Side-chain replacements in a minibinder against TonB

The target is protein TonB from Vibrio caribbeanicus: MKLLGCFVLLMLTGCVNTVTEKVLEPSDQLMPERQVLPEYPSAAFSQKISGFVTVSFNIAKSGQVVDLKVVSSEPTGVFEQAALEAVNQWLYPPQGTTTPQKLTLYFRH

The starting design is a helical minibinder of 92 residues: EEEEEELEEFKRIVRRFYRRFRRMIREGASSKEIYRAFRKFEREVRRLLRERGLISPRWRKYYNAIELAKQQGNPRFLYNFFKNLLRILEEA

A model of the two together, with the target as the first chain:
């Protein structure tokens, strides 16, 4: 009887230990210390085209953006260049280690 | 150039809320209080855009930057957003 109660307590303790690690989440994303805003492409603006670009990159220890690439976009061929040209110029605070980032830039008309 | 006065008014709004957010962070304001203040900022900007008919790629750029900051969901991100936006506007 008393030994069964101890086993239940140990199982609860074990579960608490497994929830402390967080993977990169939108709420955990770093904000650049200095950023350039993406330009709205003139052709897309005049045609009233909205869309998004999802990019991935690493923040180097220096805070510079490296390994920048497009993960997805809609529509294709419209907003990618504007997103890449802006994010490539961002500067984050210096990091203790290389820090991966993924974010979605919206272009709403 | 014809947008100079509207840009100056936008800068004043951004500067006012940057100072408010800086004070709120220093004083330990809750995330809820910070988001409430950010929604107030959004309403003031939306009013400015509507009242002045600001419908250019430049103003879409600024509005889309505000939308990005809102999606981050972190008070530190919102403070850094104002700091960066104010820097961008003062360099323009």
């Amino acid at each position: 009887m008393k030994l069964l109660g101890c086993f239940v307590l140990l199982m609860l303790t074990g579960c608490v230990n497994t929830v402390t690690e967080k993977v990169l989440e939108p709420s955990d994303q770093l904000m650049p210390e200095r950023q350039v805003l993406p330009e709205y492409p003139s052709a897309a603006f005049s045609q009233k085209i909205s869309g998004f670009v999802t990019v991935s990159f690493n923040i180097a220890k220096s805070g510079q953006v490296v390994d920048l690439k497009v993960v997805s976009s809609e529509p294709t061929g419209v907003f990618e260049q504007a997103a890449l040209e802006a994010v490539n110029q961002w500067l984050y605070p210096p990091q203790g280690t290389t820090t991966p980032q993924k974010l979605t830039l919206y272009f709403r008309h | 150039e014809e947008e100079e006065e509207e840009l100056e008014e936008f800068k004043r709004i951004v500067r006012r809320f940057y100072r408010r957010f800086r004070r709120m962070i220093r004083e330990g304001a809750s995330s809820k209080e910070i988001y409430r203040a950010f929604r107030k900022f959004e309403r003031e900007v939306r009013r400015l855009l509507r009242e002045r008919g600001l419908i250019s790629p430049r103003w879409r750029k600024y509005y889309n930057a505000i939308e990005l900051a809102k999606q981050q969901g972190n008070p530190r991100f919102l403070y850094n957003f104002f700091k960066n936006l104010l820097r961008i506007l003062e360099e323009a």

The site has two parts: a mostly loop-like stretch of TonB from Leu30 to Phe45, and a strand and its tail from Leu105 to His109. The binder's third helix spans both, covering target Leu37 and Phe45 and forming salt bridges with Glu39 and Arg108. Its fourth helix lies along target Leu30 to Leu37. All structures and outcomes here are computed predictions, and none rests on a binding measurement. Each variant is made from, and compared with, the working design, the best so far.

The first variant combines N64Q, Q71M and F77I, and the calculation strongly disfavors it. Binder Asn64 hydrogen-bonds to the backbone of target Arg108, Gln71 rests on target Tyr106, and Phe77 covers target Leu30 and Met31. The variant has no reliable placement on TonB. A longer amide at 64 might overshoot its partner, but any of the replacements could be responsible.

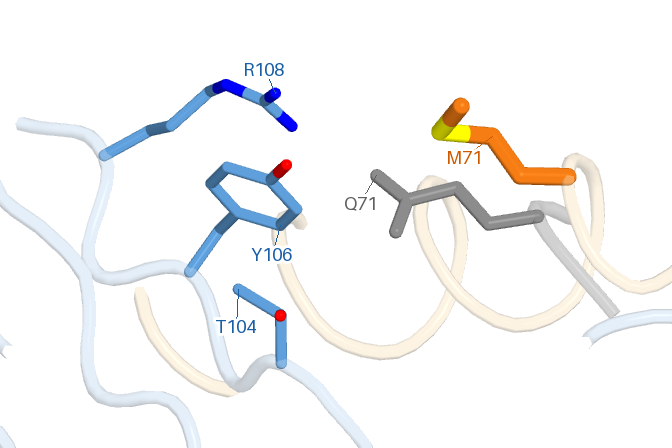
Q71M is overlaid on the earlier pose near target Thr104, Tyr106 and Arg108, with the old side chain gray, the new one orange and target residues blue. Each close-up shows one of several predicted models, with close polar atoms joined by dashes; the text counts only contacts that most of the models share.

K61R, E67N and F77W together are also strongly disfavored. Binder Lys61 and Glu67 supply the salt bridges to target Glu39 and Arg108. Arginine keeps the first charge, asparagine removes the second, and tryptophan enlarges the ring beside target Met31. Lost attraction and crowding are both plausible, but the modelled complex is too uncertain to distinguish them.

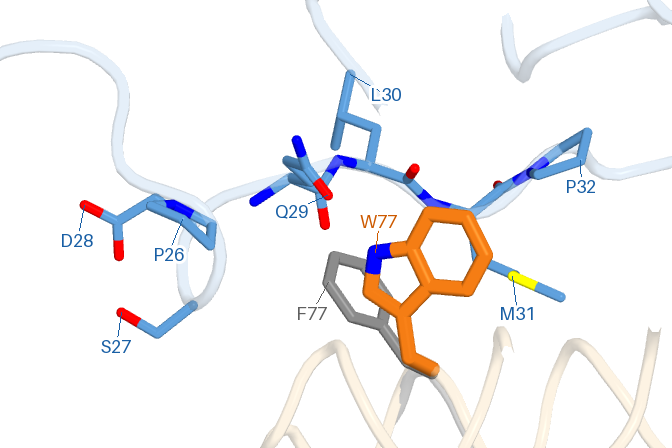
F77W is overlaid on the earlier pose beside target Pro26 to Pro32.

N84L alone is heavily disfavored by the calculation. In the fourth helix, Asn84 hydrogen-bonds to the backbone of target Pro32 and Glu33. Leucine is similar in size but cannot make such bonds, and no dependable pose remains. This exposed backbone appears to need a polar partner.

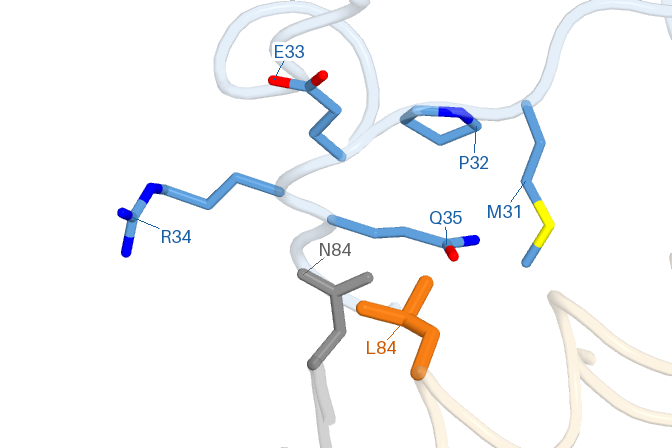
N84L is shown beside target Met31 to Gln35.

The calculation favors I55D, which enters the working design. Ile55, in the loop before the third helix, only grazes target Phe45. Aspartate brushes both Phe45 and His109, and the binder shifts. A charged group may suit this rim better than a hydrophobic one, though such faint contacts explain little.

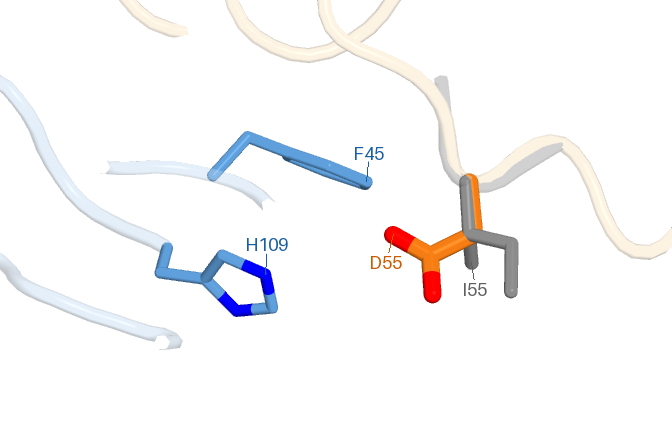
I55D is shown near target Phe45 and His109, with the old binder overlaid on the new pose.

F81M is strongly disfavored. Phe81, in the fourth helix, presses against target Met31, and with methionine the binder's placement becomes uncertain. Both side chains are hydrophobic, so the ring's broad, rigid shape is probably what is missed.

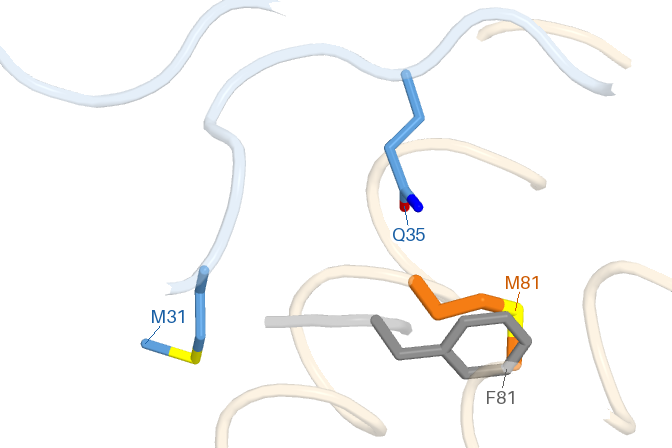
F81M is shown with target Met31 and Gln35.

S31E, R60A and N84Q are favored as a set, and all are carried forward. Binder Ser31 just reaches target Leu24, whereas Glu31 has no lasting contact. Ala60 keeps the arginine's contacts with target Tyr40 and Phe45 but gives up His109. Asn84, which now bonds to the backbone of target Pro32, becomes a glutamine that bonds to those of Glu33 and Gln35. As the pose shifts, binder Tyr63 gains target His109 and a hydrogen bond to the Arg108 backbone, while binder Leu68 leaves target Trp90 and binder Gln71 loses a bond to target Thr104. No single replacement can be credited.

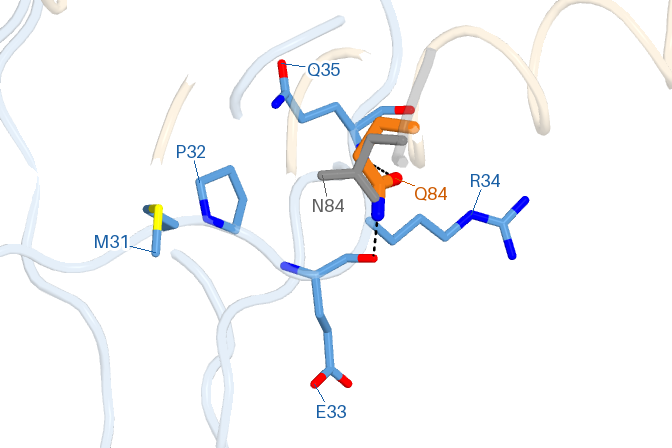
N84Q is shown along target Met31 to Gln35.

The calculation sharply disfavors Q84Y. Tyrosine keeps a hydrogen bond to the backbone of target Gln35 and leans on Leu37, but loses the bond to Glu33. The binder moves, and its Tyr63 lets go of target Arg108 and His109. The bulky ring seems to fit only at the expense of contacts elsewhere.

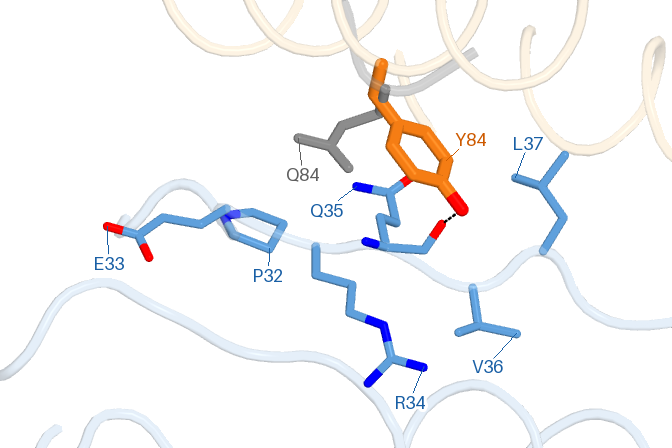
Q84Y is shown beside target Pro32 to Leu37.

Q71R makes little difference to the calculation and is not kept. Glutamine and arginine both lie against target Tyr106, suggesting that either long side chain can supply this contact and that the charge adds little.

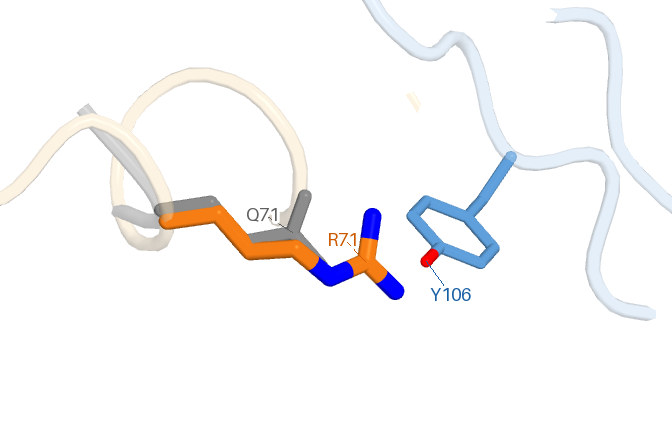
Q71R is shown at target Tyr106, with the old binder overlaid on the new pose.

A variant with P57K, K61E and Y62D is strongly disfavored. In the third helix, Pro57 sits on target Phe45, Lys61 pairs with target Glu39, and Tyr62 covers target Leu37. No trustworthy complex emerges after the change. Glutamate would face a like charge and the other new charges would meet hydrophobic surface, so each is a plausible cause.

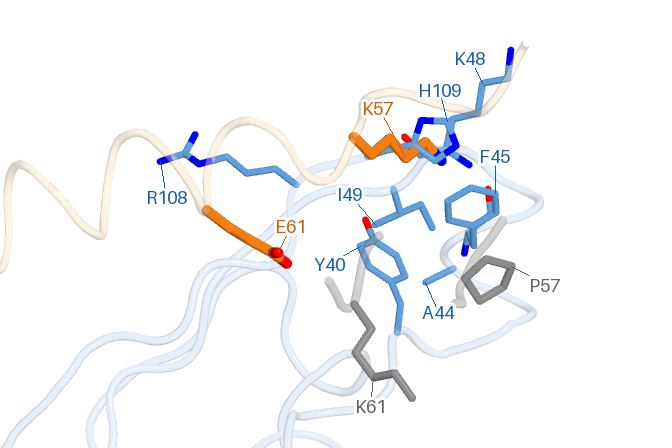
K61E and P57K are overlaid on the earlier pose, with target residues including Tyr40, Phe45 and His109.

Y63I comes out about even, so tyrosine stays. Isoleucine loses both the hydrogen bond to the backbone of target Arg108 and the contact with His109. Those interactions appear dispensable here, a reminder that a contact seen in a model need not contribute much.

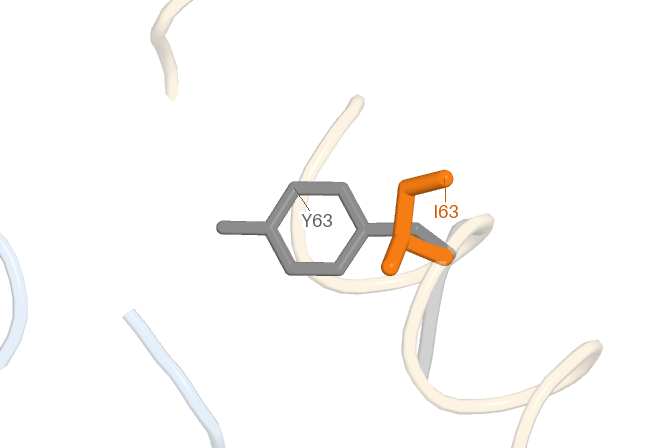
Y63I is shown with the old binder overlaid on the new pose and no target residue near enough to draw.

Q84K is heavily disfavored. The binder glutamine's amide can both donate and accept hydrogen bonds along the backbone of target Glu33 and Gln35. Lysine can only donate, and it would bring positive charge near target Arg34. Either feature could explain why the variant cannot be placed reliably.

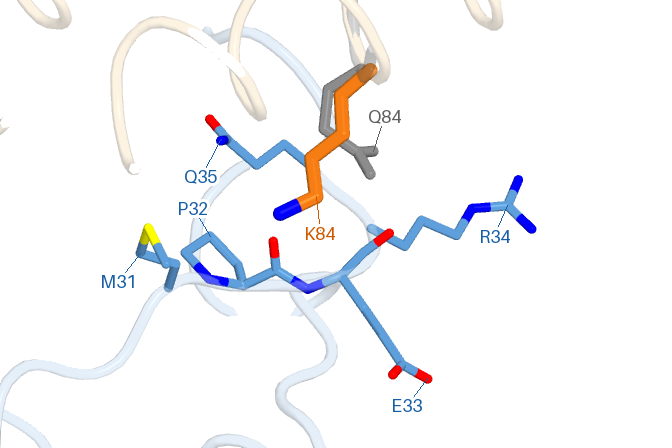
Q84K is overlaid on the earlier pose beside target Met31 to Gln35.

The calculation favors the combination of L68V, Q71R and N80I, which becomes the working design. Each position keeps its target partner: Leu105 for 68, Tyr106 for 71 and Met31 for 80. Binder Asn64 and Glu67 now also reach target Tyr106, while binder Tyr63 leaves target His109. The smaller valine may let the helix settle against the strand, and isoleucine offers Met31 a hydrophobic neighbor. Q71R was neutral alone, which points to the other replacements or to their combined effect.

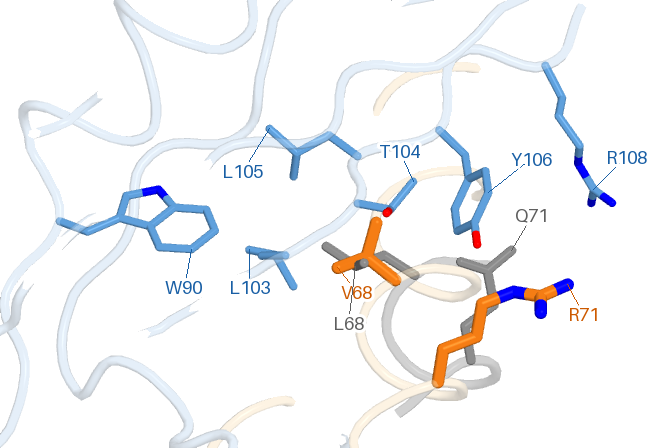
L68V and Q71R are shown with target residues including Trp90, Leu105 and Tyr106.

Q72E, F77Y and I80N together are strongly disfavored. All three binder positions touch target Met31. Tyr77 and Asn80 still do, but Glu72, in the loop after the third helix, has no stable partner. The binder shifts, losing the bond from its Tyr63 to target Arg108 and the contact of its Glu67 with target Tyr106. A more polar setting may suit Met31 poorly.

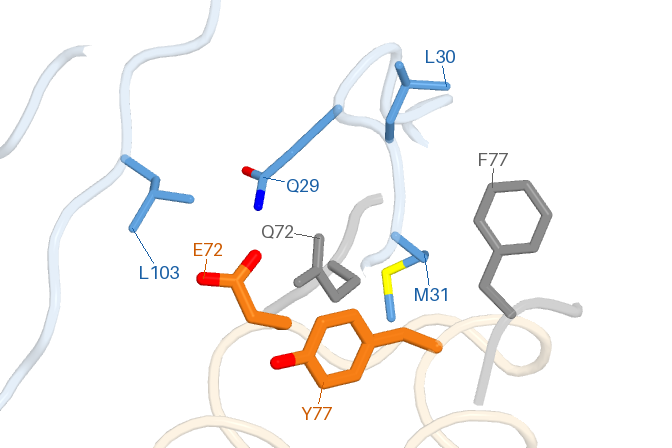
Q72E and F77Y are shown with target Gln29, Leu30, Met31 and Leu103.

With L49V, V68H and Q72E, the design is disfavored by the calculation. Position 49, in the second helix, makes no lasting target contact either way. His68 still meets target Leu105, and Glu72 again leaves target Met31. Binder Asn64 and Glu67 lose target Tyr106, as might happen if the larger histidine holds the helix away, though its effect is not isolated.

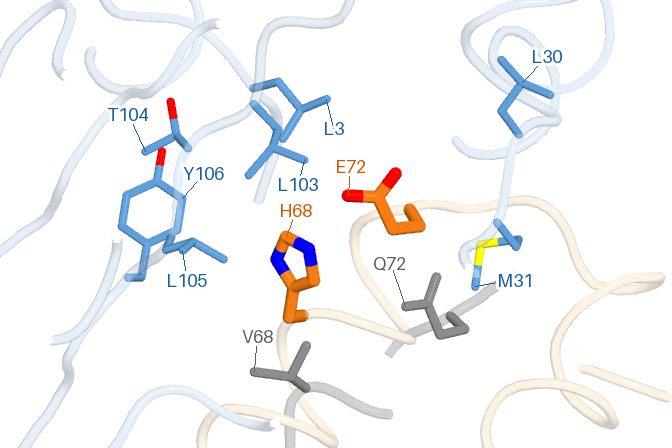
V68H and Q72E are shown with target residues including Met31, Leu105 and Tyr106.

A29V, F77Y and I80N leave the result essentially unchanged and are not adopted. Binder position 29 stays out of the interface, Tyr77 keeps target Met31 and adds Gln29, and Asn80 keeps Met31. Since F77Y and I80N are tolerated here, Q72E becomes the likely cause of the earlier setback with that pair. Isoleucine at 80 also looks inessential.

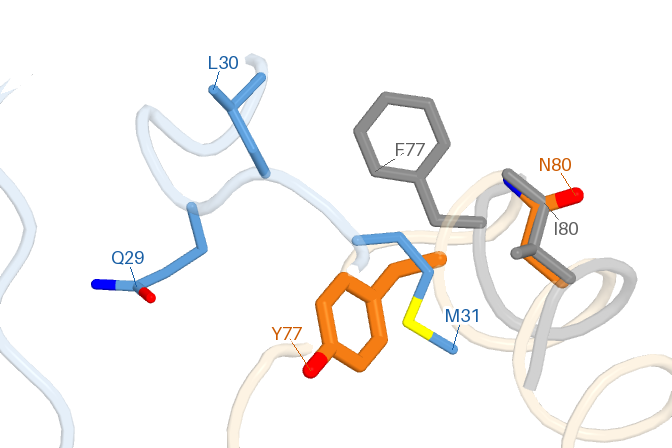
F77Y and I80N are shown near target Gln29 to Met31, with the old binder overlaid on the new pose.

The calculation strongly disfavors D55K, Y62A and R71A together. Lysine reverses the binder's charge near target Phe45 and His109, while the alanines strip away side chains that cover target Leu37 and Tyr106. Lost packing is a reasonable explanation, but the pose is unreliable and the effects cannot be separated.

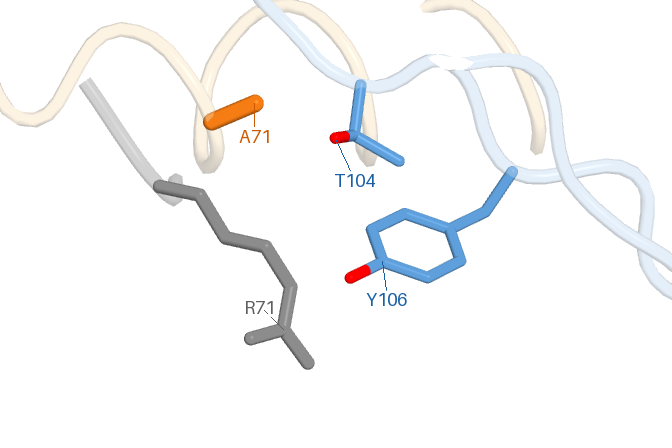
R71A is shown with target Thr104 and Tyr106.

Y63N, G73V and Q84R are likewise heavily disfavored, with no convincing pose. Binder Tyr63 was replaceable earlier, which directs suspicion toward the others. Gly73 lies in a loop skimming target Pro26, Ser27 and Gln29, where valine may lack room. Arg84 replaces the amide bonded to target Glu33 with a positive group, echoing the lysine variant.

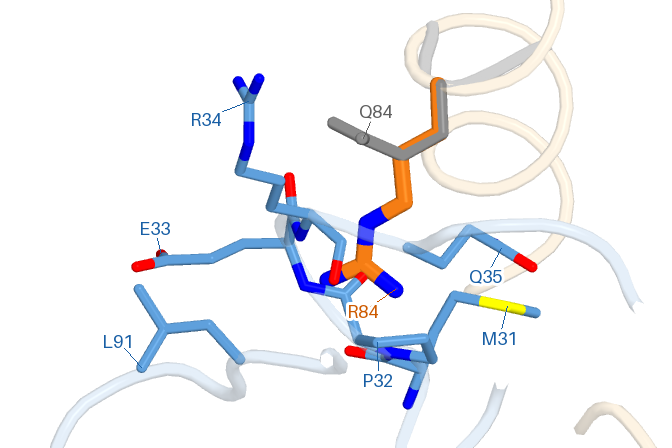
Q84R is overlaid on the earlier pose near target Met31 to Gln35 and Leu91.

Combining Y63K, E67P and F81T gives a strongly disfavored variant. The original side chains meet target Arg108, Tyr106 and Met31 respectively, and the new arrangement cannot be modelled with confidence. Proline probably distorts the third helix, and threonine removes a ring that even methionine could not replace.

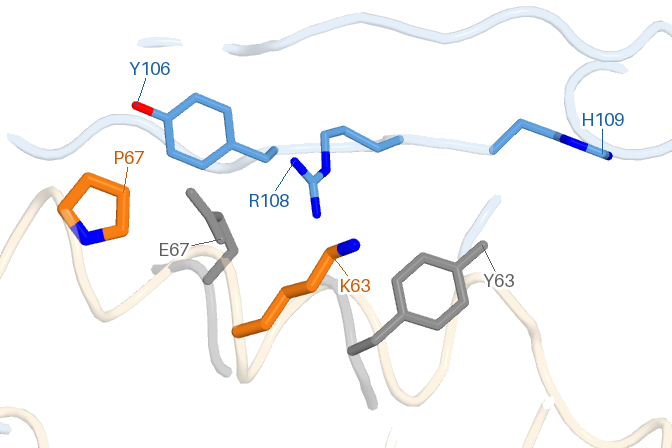
Y63K and E67P are overlaid on the earlier pose near target Tyr106, Arg108 and His109.

Q72E alone is strongly disfavored by the calculation. Glutamate trades the glutamine's contact with target Met31 for a salt bridge to target Arg108 in a shifted pose. Binder Phe81 also leaves Met31, and binder Arg71 ends up near the like charge of Arg108. The new salt bridge apparently cannot repay these costs, which supports the earlier suspicion of this replacement.

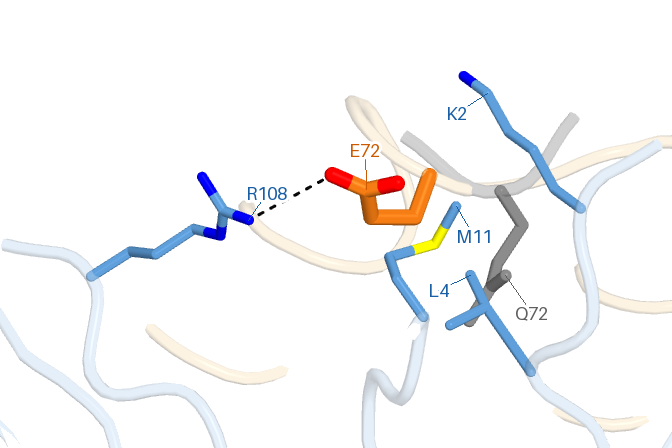
Q72E is shown with target Lys2, Leu4, Met11 and Arg108, with the old binder overlaid on the new pose.

The best design, strongly favored over the start, carries S31E, I55D, R60A, L68V, Q71R, N80I and N84Q: EEEEEELEEFKRIVRRFYRRFRRMIREGASEKEIYRAFRKFEREVRRLLRERGLDSPRWAKYYNAIEVAKRQGNPRFLYIFFKQLLRILEEA

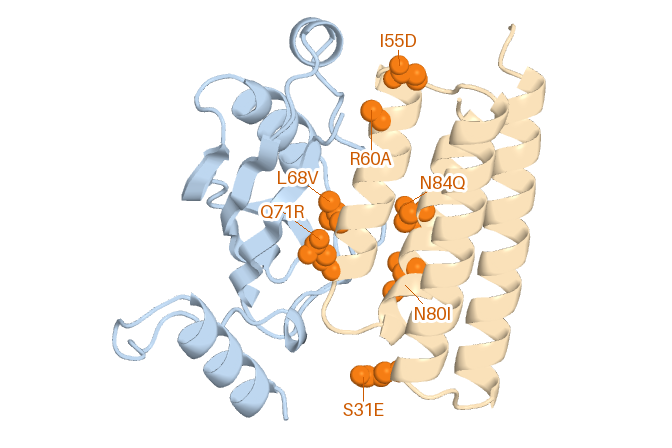
The final complex shows TonB in pale blue and the binder in pale orange, with side chains that differ from the start as orange spheres.

The predictions favor a binder that surrounds target Met31 with uncharged side chains and offers the neighboring backbone an amide. Single replacements give the clearest evidence: keep phenylalanine at binder position 81, glutamine at 72, and glutamine or asparagine at 84. Phe77 and Ile80 complete the surface around Met31, although tyrosine and asparagine are tolerated there together.

Along the third helix, the favored models place Pro57 and Ala60 on target Phe45, Tyr62 and Ala65 on target Leu37, Lys61 opposite target Glu39, and Asn64 at the backbone of target Arg108. A compact hydrophobic residue at 68 meets target Leu105, and a long side chain at 71 meets target Tyr106. These preferences are less certain because they rest mostly on contacts and grouped replacements. Aspartate is preferred to isoleucine at binder position 55, while 63 accepts isoleucine in place of tyrosine.

The calculation argues against leucine, tyrosine or a positive charge at 84, methionine at 81 and glutamate at 72. More tentatively, it discourages charges against target Leu37 and Phe45, an acid facing target Glu39, and proline in the middle of the third helix.